The target is a recombinase zinc beta ribbon domain-containing protein from bacteria.

Target sequence: MTKTKLIPLEELYEKNTIGVKLVEQTRSYQTALAGEKIEKKISRTKYLKVCCSCGKPYESHKYNSYACGHRCRQNIIYRRKKGLNPLGNIEQLTKEKRIREIKERLGYL

Starting nanobody, numbered sequentially along the chain: EVQLVESGGGVVQPGRSLRLSCAASGFPLHPYFMHWVRQAPGKGLEWIGNIRPTGTINYNPSLKSLVTISRDDSTNTLYLQMNSLRAEDTAIYYCARALGYTTSIEDFDYWGKGTLVTVSS

Predicted structure:
């Protein structure tokens, strides 16, 4: 009987990261006086990732994201409880031609 | 525009230590995957290690005891500390950026011009 070693969650969200870029965002702040607001432009990081459940590319502001949505994240959690790894060979998936084309379209090159 | 500039190279005696710097401009270091690579005379490129957005560092296992990588976000500078230098550490040392997880040198999108380290008596 062969036991499959579970991949650490850190490895999943590191290896599924295929692009990074900076985006501008406007945030509102309250001043010392109640009701007064200031708007400020800030720079936020956006990552292009490959979902570790379904294999589809998605964007996230969270570096530690490993799934494109709640359903895929729950699938990974469920499989891990059963001792099963999610979608295998994430690194090879990230090198596919379709992924490179999406990186170009979304401005991660 | 993205730029990477290495510095701190030079001639050092065997057994000495040296710290290399990589100053980045046009982008902040911390969200990216940053790498050090070296090329000895007449040899191919050798990956030394990287630092990931979390701050976690991976090293080439054959070099792990000899080098330390660090990042200073306030000065936007990447460092490579090398200890107990030997003649075989003579090389051009490069810093490089990657936009995703990779240890394949061909996937790095920006490279510095390199800084030469010569270990000689």
């Amino acid at each position: 009987m062969t036991k499959t070693k579970l991949i650490p969650l850190e490895e999943l969200y590191e290896k599924n990261t295929i692009g990074v870029k900076l985006v501008e965002q406007t945030r509102s702040y309250q001043t010392a006086l109640a009701g007064e607001k200031i708007e400020k432009k800030i720079s936020r990081t956006k990552y292009l990732k490959v979902c570790c459940s379904c294999g589809k590319p998605y964007e996230s502001h969270k570096y530690n994201s490993y799934a494109c949505g709640h359903r895929c994240r729950q699938n990974i959690i469920y499989r891990r409880k059963k001792g099963l790894n999610p979608l295998g060979n994430i690194e090879q998936l990230t090198k596919e031609k379709r992924i490179r084309e999406i990186k170009e379209r979304l401005g991660y090159l | 525009e993205v730029q990477l500039v290495e510095s701190g190279g030079g001639v050092v005696q065997p057994g000495r230590s040296l710290r290399l710097s990589c100053a980045a401009s046009g982008f902040p270091l911390h969200p990216y995957f940053m790498h050090w690579v070296r090329q000895a005379p007449g040899k191919g490129l050798e990956w030394i290690g990287n630092i990931r957005p979390t701050g976690t560092i991976n090293y080439n296992p054959s070099l792990k005891s000899l080098v330390t990588i660090s990042r200073d976000d306030s000065t936007n500078t990447l460092y490579l500390q090398m200890n107990s230098l030997r003649a075989e550490d003579t090389a051009i040392y490069y810093c490089a950026r990657a936009l995703g997880y990779t240890t394949s040198i061909e996937d790095f999108d920006y490279w510095g011009k390199g800084t030469l380290v010569t270990v000689s008596s």

Every structure and binding outcome here is computed rather than measured.

## Step 1: Thr54

Might serine in place of the binder's Thr54 be expected to weaken binding? Yes, poorer binding is predicted. This swap in CDR2, the second binding loop, keeps a hydroxyl and removes a methyl group. Neither version can be placed reliably on the target, so contacts cannot explain the drop. The starting design remains the current lead.

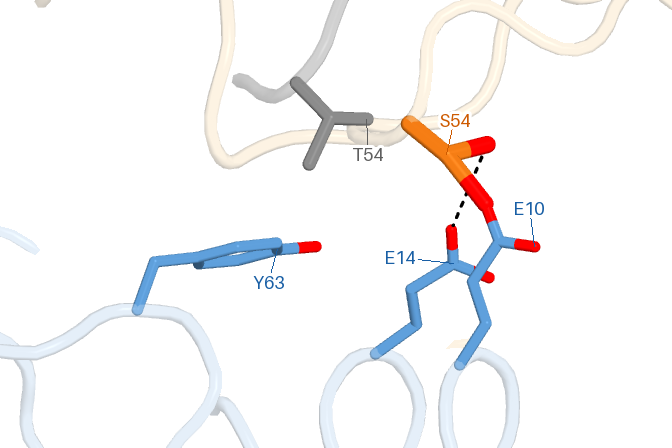
Serine in place of binder Thr54, with the old side chain gray, the new one orange, and target Glu10, Glu14 and Tyr63 blue. The close-ups each come from a single predicted structure, whose polar contacts are dashed; the text counts only contacts that most of the models share.

## Step 2: Gly100

Would threonine in place of the binder's Gly100 cost some binding? It would, according to the prediction. Threonine branches close to the backbone and may restrict CDR3 shapes that glycine allows, though neither complex is modeled with confidence.

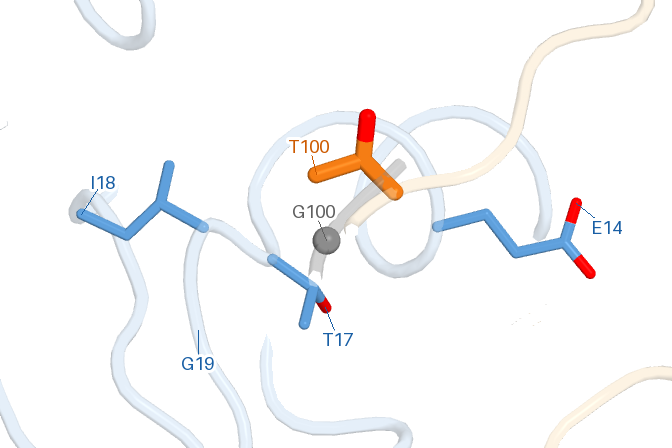
Threonine in place of binder Gly100, with target Glu14, Thr17, Ile18 and Gly19.

## Step 3: Tyr101

With arginine in place of Tyr101, does the binder retain less affinity than the current lead? Yes, its predicted affinity is lower. CDR3 trades an aromatic ring for a flexible, positively charged chain, with no dependable contacts to show which difference matters.

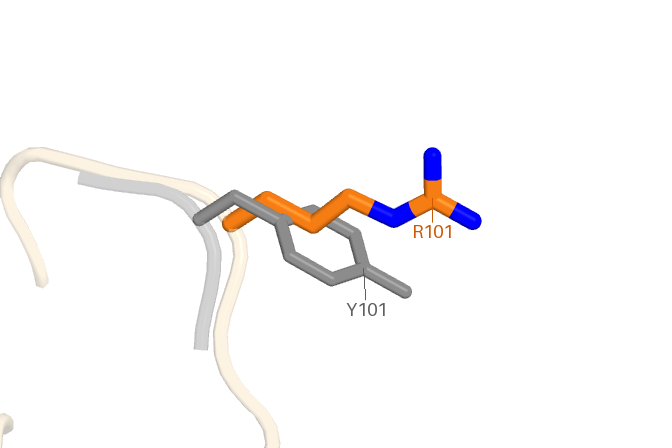
Arginine in place of binder Tyr101, with the old binder overlaid on the new pose and no target residue near enough to draw.

## Step 4: Pro53

If the current lead takes leucine in place of Pro53, which way does binding move? Downward, the prediction says. Proline constrains the backbone, so losing it may loosen CDR2, but how the loop meets the target is unresolved.

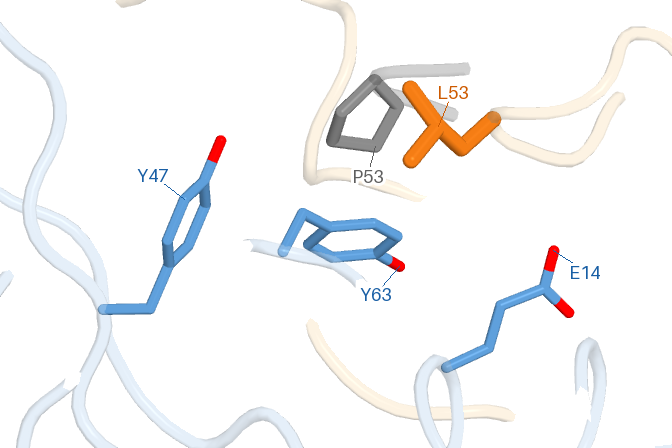
Leucine in place of binder Pro53, with target Glu14, Tyr47 and Tyr63.

## Step 5: Leu99

What should we expect from phenylalanine in place of the binder's Leu99? Predicted binding is weaker than the current lead's. This CDR3 position stays hydrophobic, so the ring's size or shape may be responsible, although the modeled complex is too uncertain to tell.

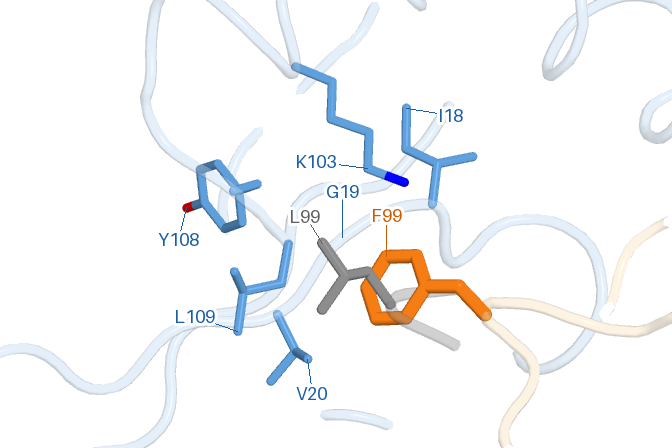
Phenylalanine in place of binder Leu99, with target residues including Gly19, Val20 and Leu109.

## Step 6: Phe33

Does tyrosine in place of the binder's Phe33 damage binding? It does in the prediction. The swap adds only a hydroxyl to this CDR1 ring. Burying that group without a partner can be costly, but there is no reliable pose to confirm this happens.

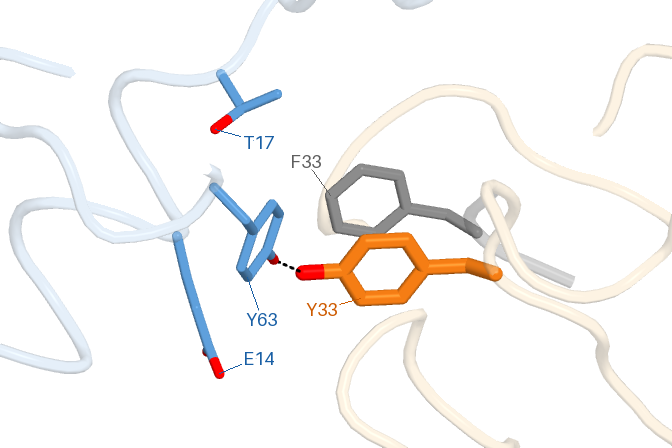
Tyrosine in place of binder Phe33, with target Glu14, Thr17 and Tyr63.

## Step 7: Gly100

Might tryptophan in place of Gly100 make the nanobody bind more poorly? Yes, weaker binding is expected. The contacts remain uncertain, but two quite different side chains now rank below glycine, suggesting that CDR3 needs its flexibility or small size here.

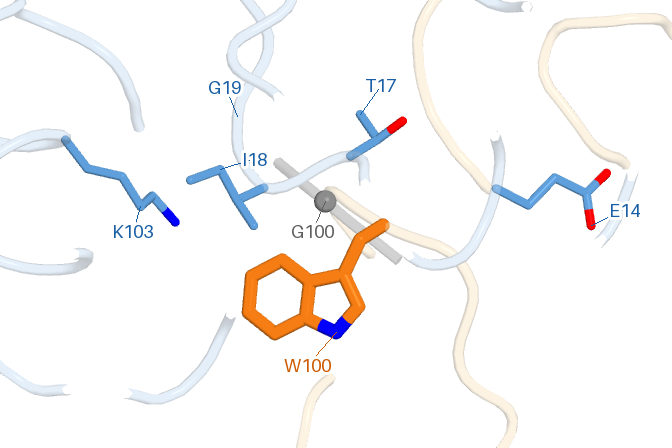
Tryptophan in place of binder Gly100, with target Glu14, Thr17, Ile18, Gly19 and Lys103.

## Step 8: Tyr32 and Phe33

Would phenylalanine in place of Tyr32, together with tyrosine in place of Phe33, cost the nanobody some binding? Yes, a loss is predicted. The pair effectively moves a hydroxyl between neighboring CDR1 rings. No trustworthy contacts emerge, and the effect of Phe32 alone is unknown.

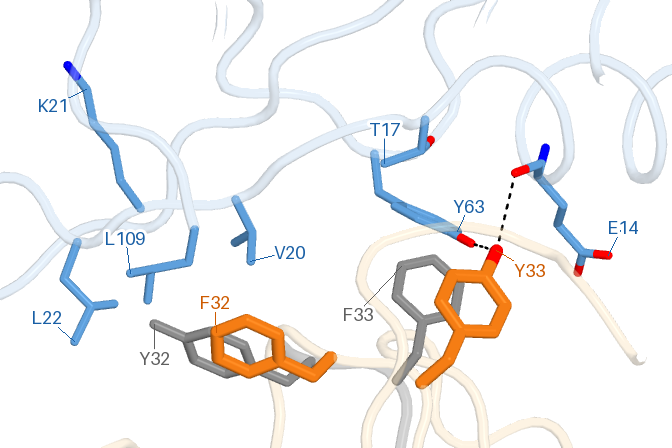
Phenylalanine and tyrosine in place of binder Tyr32 and Phe33, with target residues including Thr17, Val20 and Tyr63.

## Step 9: Pro31 and Arg52

Does the binder hold less affinity with leucine in place of Pro31 and asparagine in place of Arg52? Yes, computed affinity falls. CDR1 loses a backbone constraint and CDR2 a positive charge. The binding geometry is unsettled, and either swap could be responsible.

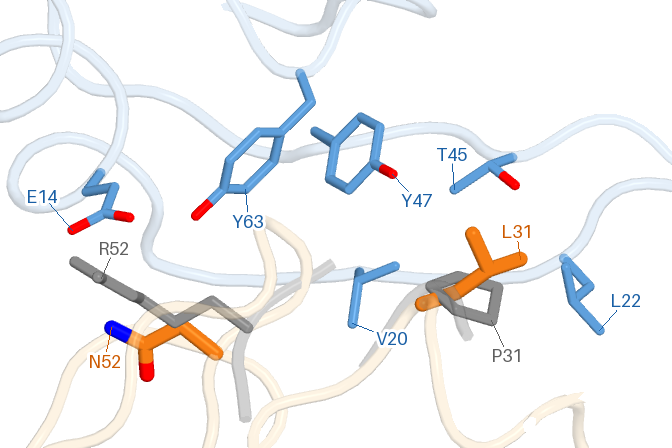
Leucine and asparagine in place of binder Pro31 and Arg52, with target residues including Glu14, Thr45 and Tyr47.

## Step 10: Pro31

Where does binding go if the current lead takes isoleucine in place of Pro31? It is predicted to fall. Extra hydrophobic bulk apparently does not make up for proline's ring in CDR1, though no firm contacts show why.

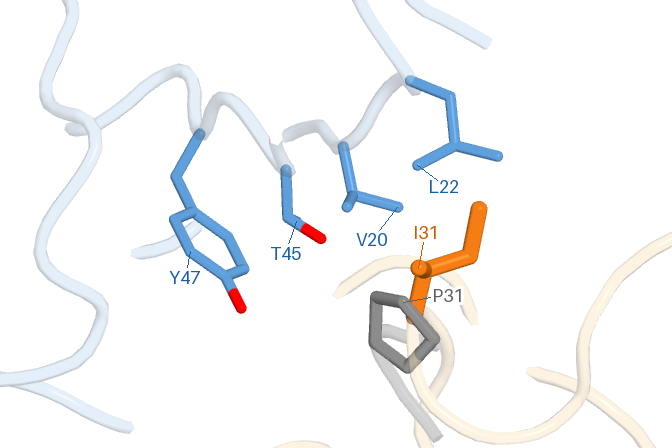
Isoleucine in place of binder Pro31, with target Val20, Leu22, Thr45 and Tyr47.

## Step 11: Phe33

How should isoleucine in place of the binder's Phe33 compare with the current lead? Its expected binding is poorer. The pose is again uncertain, but alongside the tyrosine result, this suggests a preference for a plain aromatic ring at this CDR1 position.

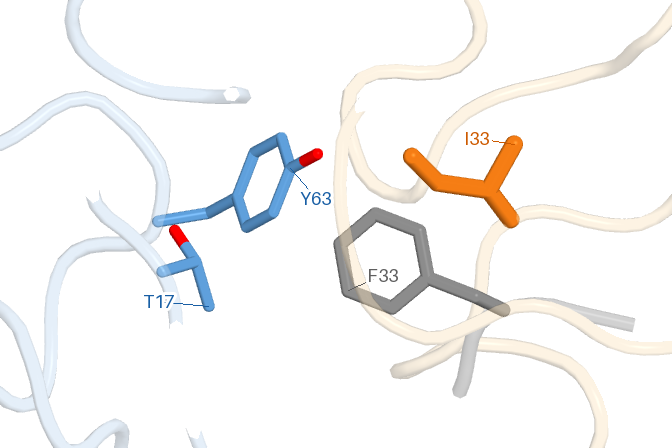
Isoleucine in place of binder Phe33, with target Thr17 and Tyr63.

## Step 12: Pro31

Does valine in place of the binder's Pro31 hurt binding? Yes, modeled binding suffers. Valine is close to proline in size, so proline's hold on the CDR1 backbone may be what matters, though no reliable complex supports this. The starting design is still the current lead.

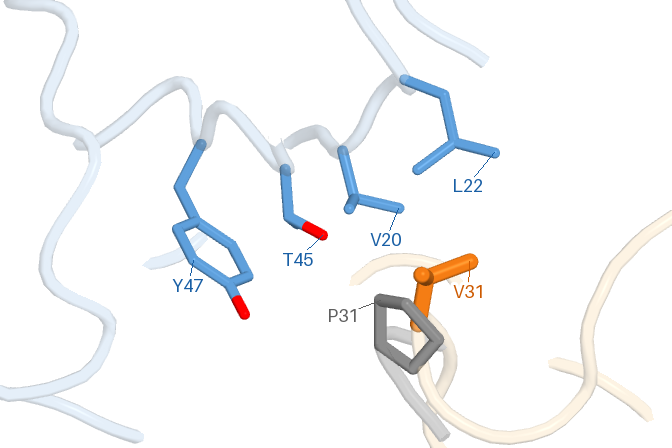
Valine in place of binder Pro31, with target Val20, Leu22, Thr45 and Tyr47.

## Step 13: Arg52 and Thr56

Might lysine in place of Arg52 and arginine in place of Thr56 make the nanobody bind more poorly? No, it is predicted to bind far better, and this variant becomes the current lead.

The previously uncertain complex now has a well-defined pose. In CDR2, Lys52 rests against target Glu14 and forms a salt bridge with it, while Arg56 does the same with target Glu10. These glutamates lie about one helical turn apart, offering an acidic patch that plausibly suits two long, positive side chains. Since the swaps arrive together, neither gets the credit alone.

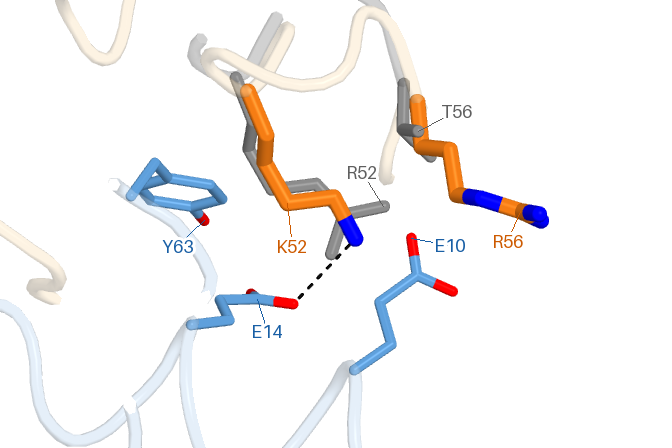
Lysine and arginine in place of binder Arg52 and Thr56, with target Glu10, Glu14 and Tyr63.

## Step 14: Lys52

Would tyrosine in place of the binder's Lys52 cost some binding? No, predicted binding improves, and the swap joins the current lead.

Tyr52 still lies against target Glu14 but cannot make lysine's salt bridge. Binder Arg56 now contacts Glu14 and pairs with its charge, giving up its packing against target Glu10. Binder Leu99 also loses contact with target Leu109. The gain may reflect a division of labor in CDR2, with tyrosine supplying a broad surface and arginine the charge.

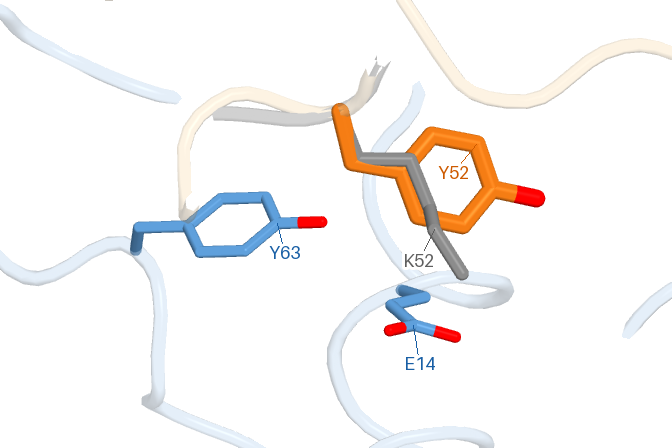
Tyrosine in place of binder Lys52, with target Glu14 and Tyr63.

## Step 15: Tyr32 and Leu99

With serine in place of Tyr32 and tyrosine in place of Leu99, does the binder retain less affinity? Yes, far less is predicted, so the current lead stands.

Beforehand, Tyr32 in CDR1 and Leu99 in CDR3 both press against target Val20, and Leu99 makes backbone hydrogen bonds with the backbone of target Gly19 and Val20. Afterward, the binder has no convincing placement. Serine may leave a gap, or tyrosine may crowd the target strand, but their effects cannot be separated.

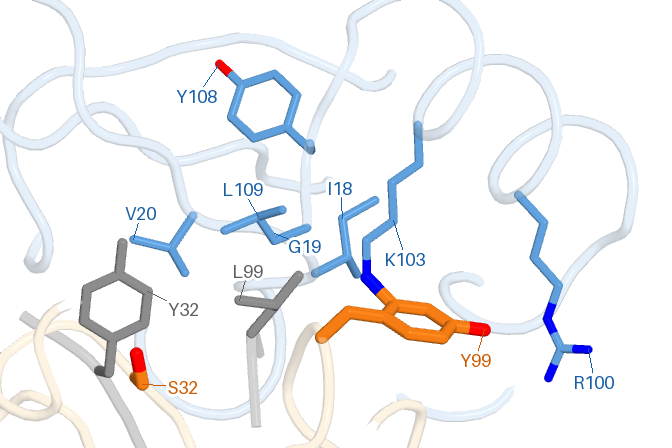
Serine and tyrosine in place of binder Tyr32 and Leu99, with target residues including Ile18, Gly19, Val20 and Tyr108.

## Step 16: Asn58

If the current lead acquires aspartate in place of Asn58, which way does binding move? Upward in the prediction, and the swap is kept.

Neither residue at this CDR2 position touches the target consistently, so contacts do not explain the gain. Aspartate adds a negative charge with little change in shape, and might act indirectly on the loop.

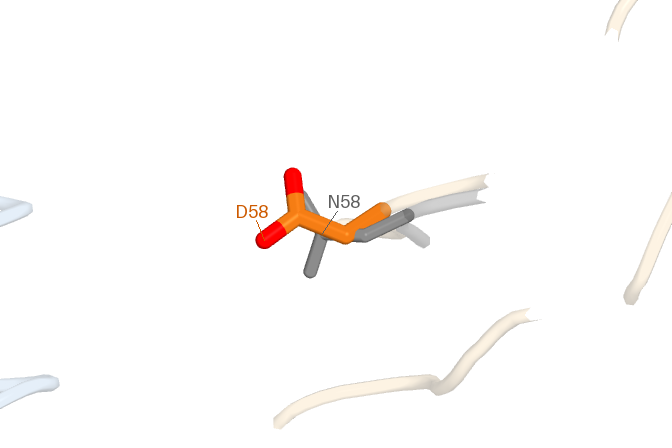
Aspartate in place of binder Asn58, with no target residue near enough to draw.

## Step 17: Phe33

What is the expected result of arginine in place of the binder's Phe33? Predicted binding is far weaker, and the current lead keeps phenylalanine.

That CDR1 ring sits against target Thr17 and Tyr63, whereas arginine finds no lasting partner. Binder Leu99 also loses its packing on target Val20 and its backbone bonds to Gly19 and Val20. This suggests that the nonpolar ring helps seat CDR3 as well as making its own contacts.

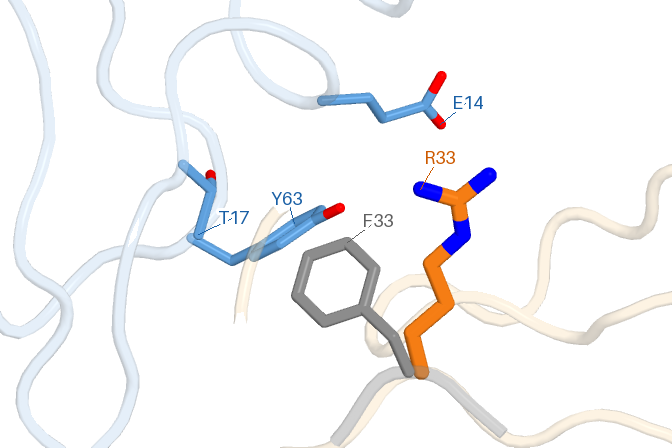
Arginine in place of binder Phe33, with target Glu14, Thr17 and Tyr63.

## Step 18: Pro53 and Tyr101

Do leucine in place of Pro53 and tryptophan in place of Tyr101 damage the nanobody's binding? They are predicted to, and neither is carried forward.

In CDR2, leucine touches target Tyr63 as proline does. In CDR3, tryptophan preserves the packing against target Glu14, Lys15 and Glu91 and the backbone bond to Thr17, but lacks tyrosine's hydrogen bond to Glu91.

Elsewhere, binder Pro31 loses its backbone hydrogen bond to target Tyr47, binder Phe33 trades target Tyr63 for Val20, and binder Leu99 stops packing against Val20. The lost bonds and shifted packing may explain the decline. Leu53 also lowers predicted binding in the starting design, so tryptophan cannot take sole blame.

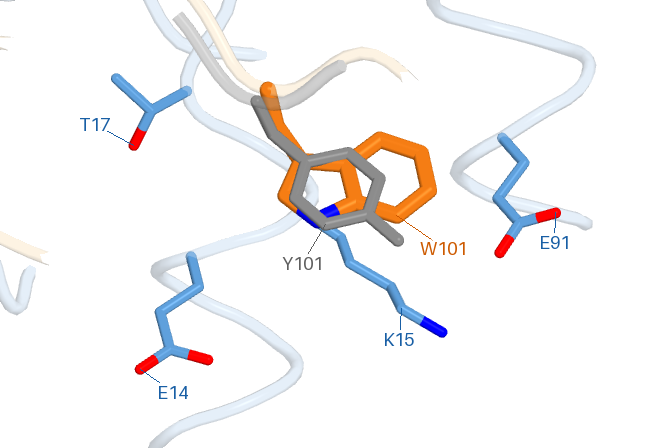
Tryptophan in place of binder Tyr101, with target Glu14, Lys15, Thr17 and Glu91.

## What the predictions favor

The highest-ranked variant carries tyrosine in place of Arg52, arginine in place of Thr56 and aspartate in place of Asn58. Its interface is modeled with confidence, and it is predicted to bind far better than the start.

Its sequence: EVQLVESGGGVVQPGRSLRLSCAASGFPLHPYFMHWVRQAPGKGLEWIGNIYPTGRIDYNPSLKSLVTISRDDSTNTLYLQMNSLRAEDTAIYYCARALGYTTSIEDFDYWGKGTLVTVSS

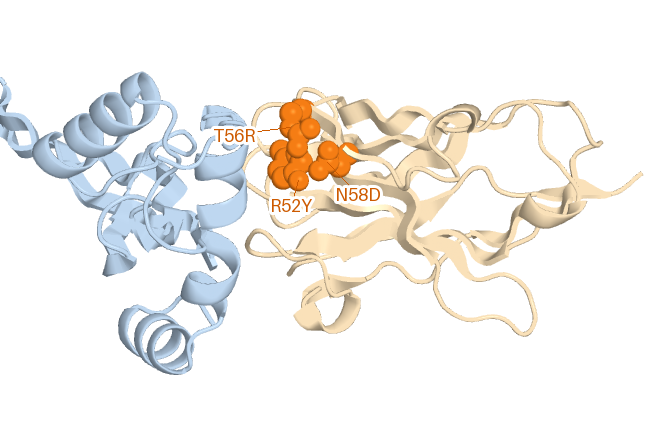
The final complex, with the target pale blue, the binder pale orange, and side chains that differ from the start as orange spheres.

At the target's acidic helix, the predictions favor a long positive side chain beside an aromatic one. In the final model, binder Arg56 lies against target Glu10 and forms a salt bridge with Glu14, which binder Tyr52 also touches. Aspartate is preferred to asparagine at binder position 58, despite making no steady contact.

In CDR3, they favor Leu99 pairing its backbone with the target strand at Gly19 and Val20, followed by a small, flexible Gly100. Binder Tyr101 supplies a ring against target Glu14, Lys15 and Glu91, a hydrogen bond to Glu91 and a backbone bond to Thr17.

Rings carry much of the remaining interface. Binder Tyr32 covers target Val20, and binder Phe33 meets target Thr17 and Tyr63. Binder Pro53 and Thr54 also lean on Tyr63, while binder Pro31 engages target Thr45 and Tyr47. The binder's untested Pro28 touches target Leu22.

The predictions argue against replacing the binder's Pro31 or Pro53, trimming Thr54 to serine, enlarging Leu99 or Gly100, or putting arginine at position 101. At position 33 they favor phenylalanine over every alternative tried, with arginine the clearest swap to avoid.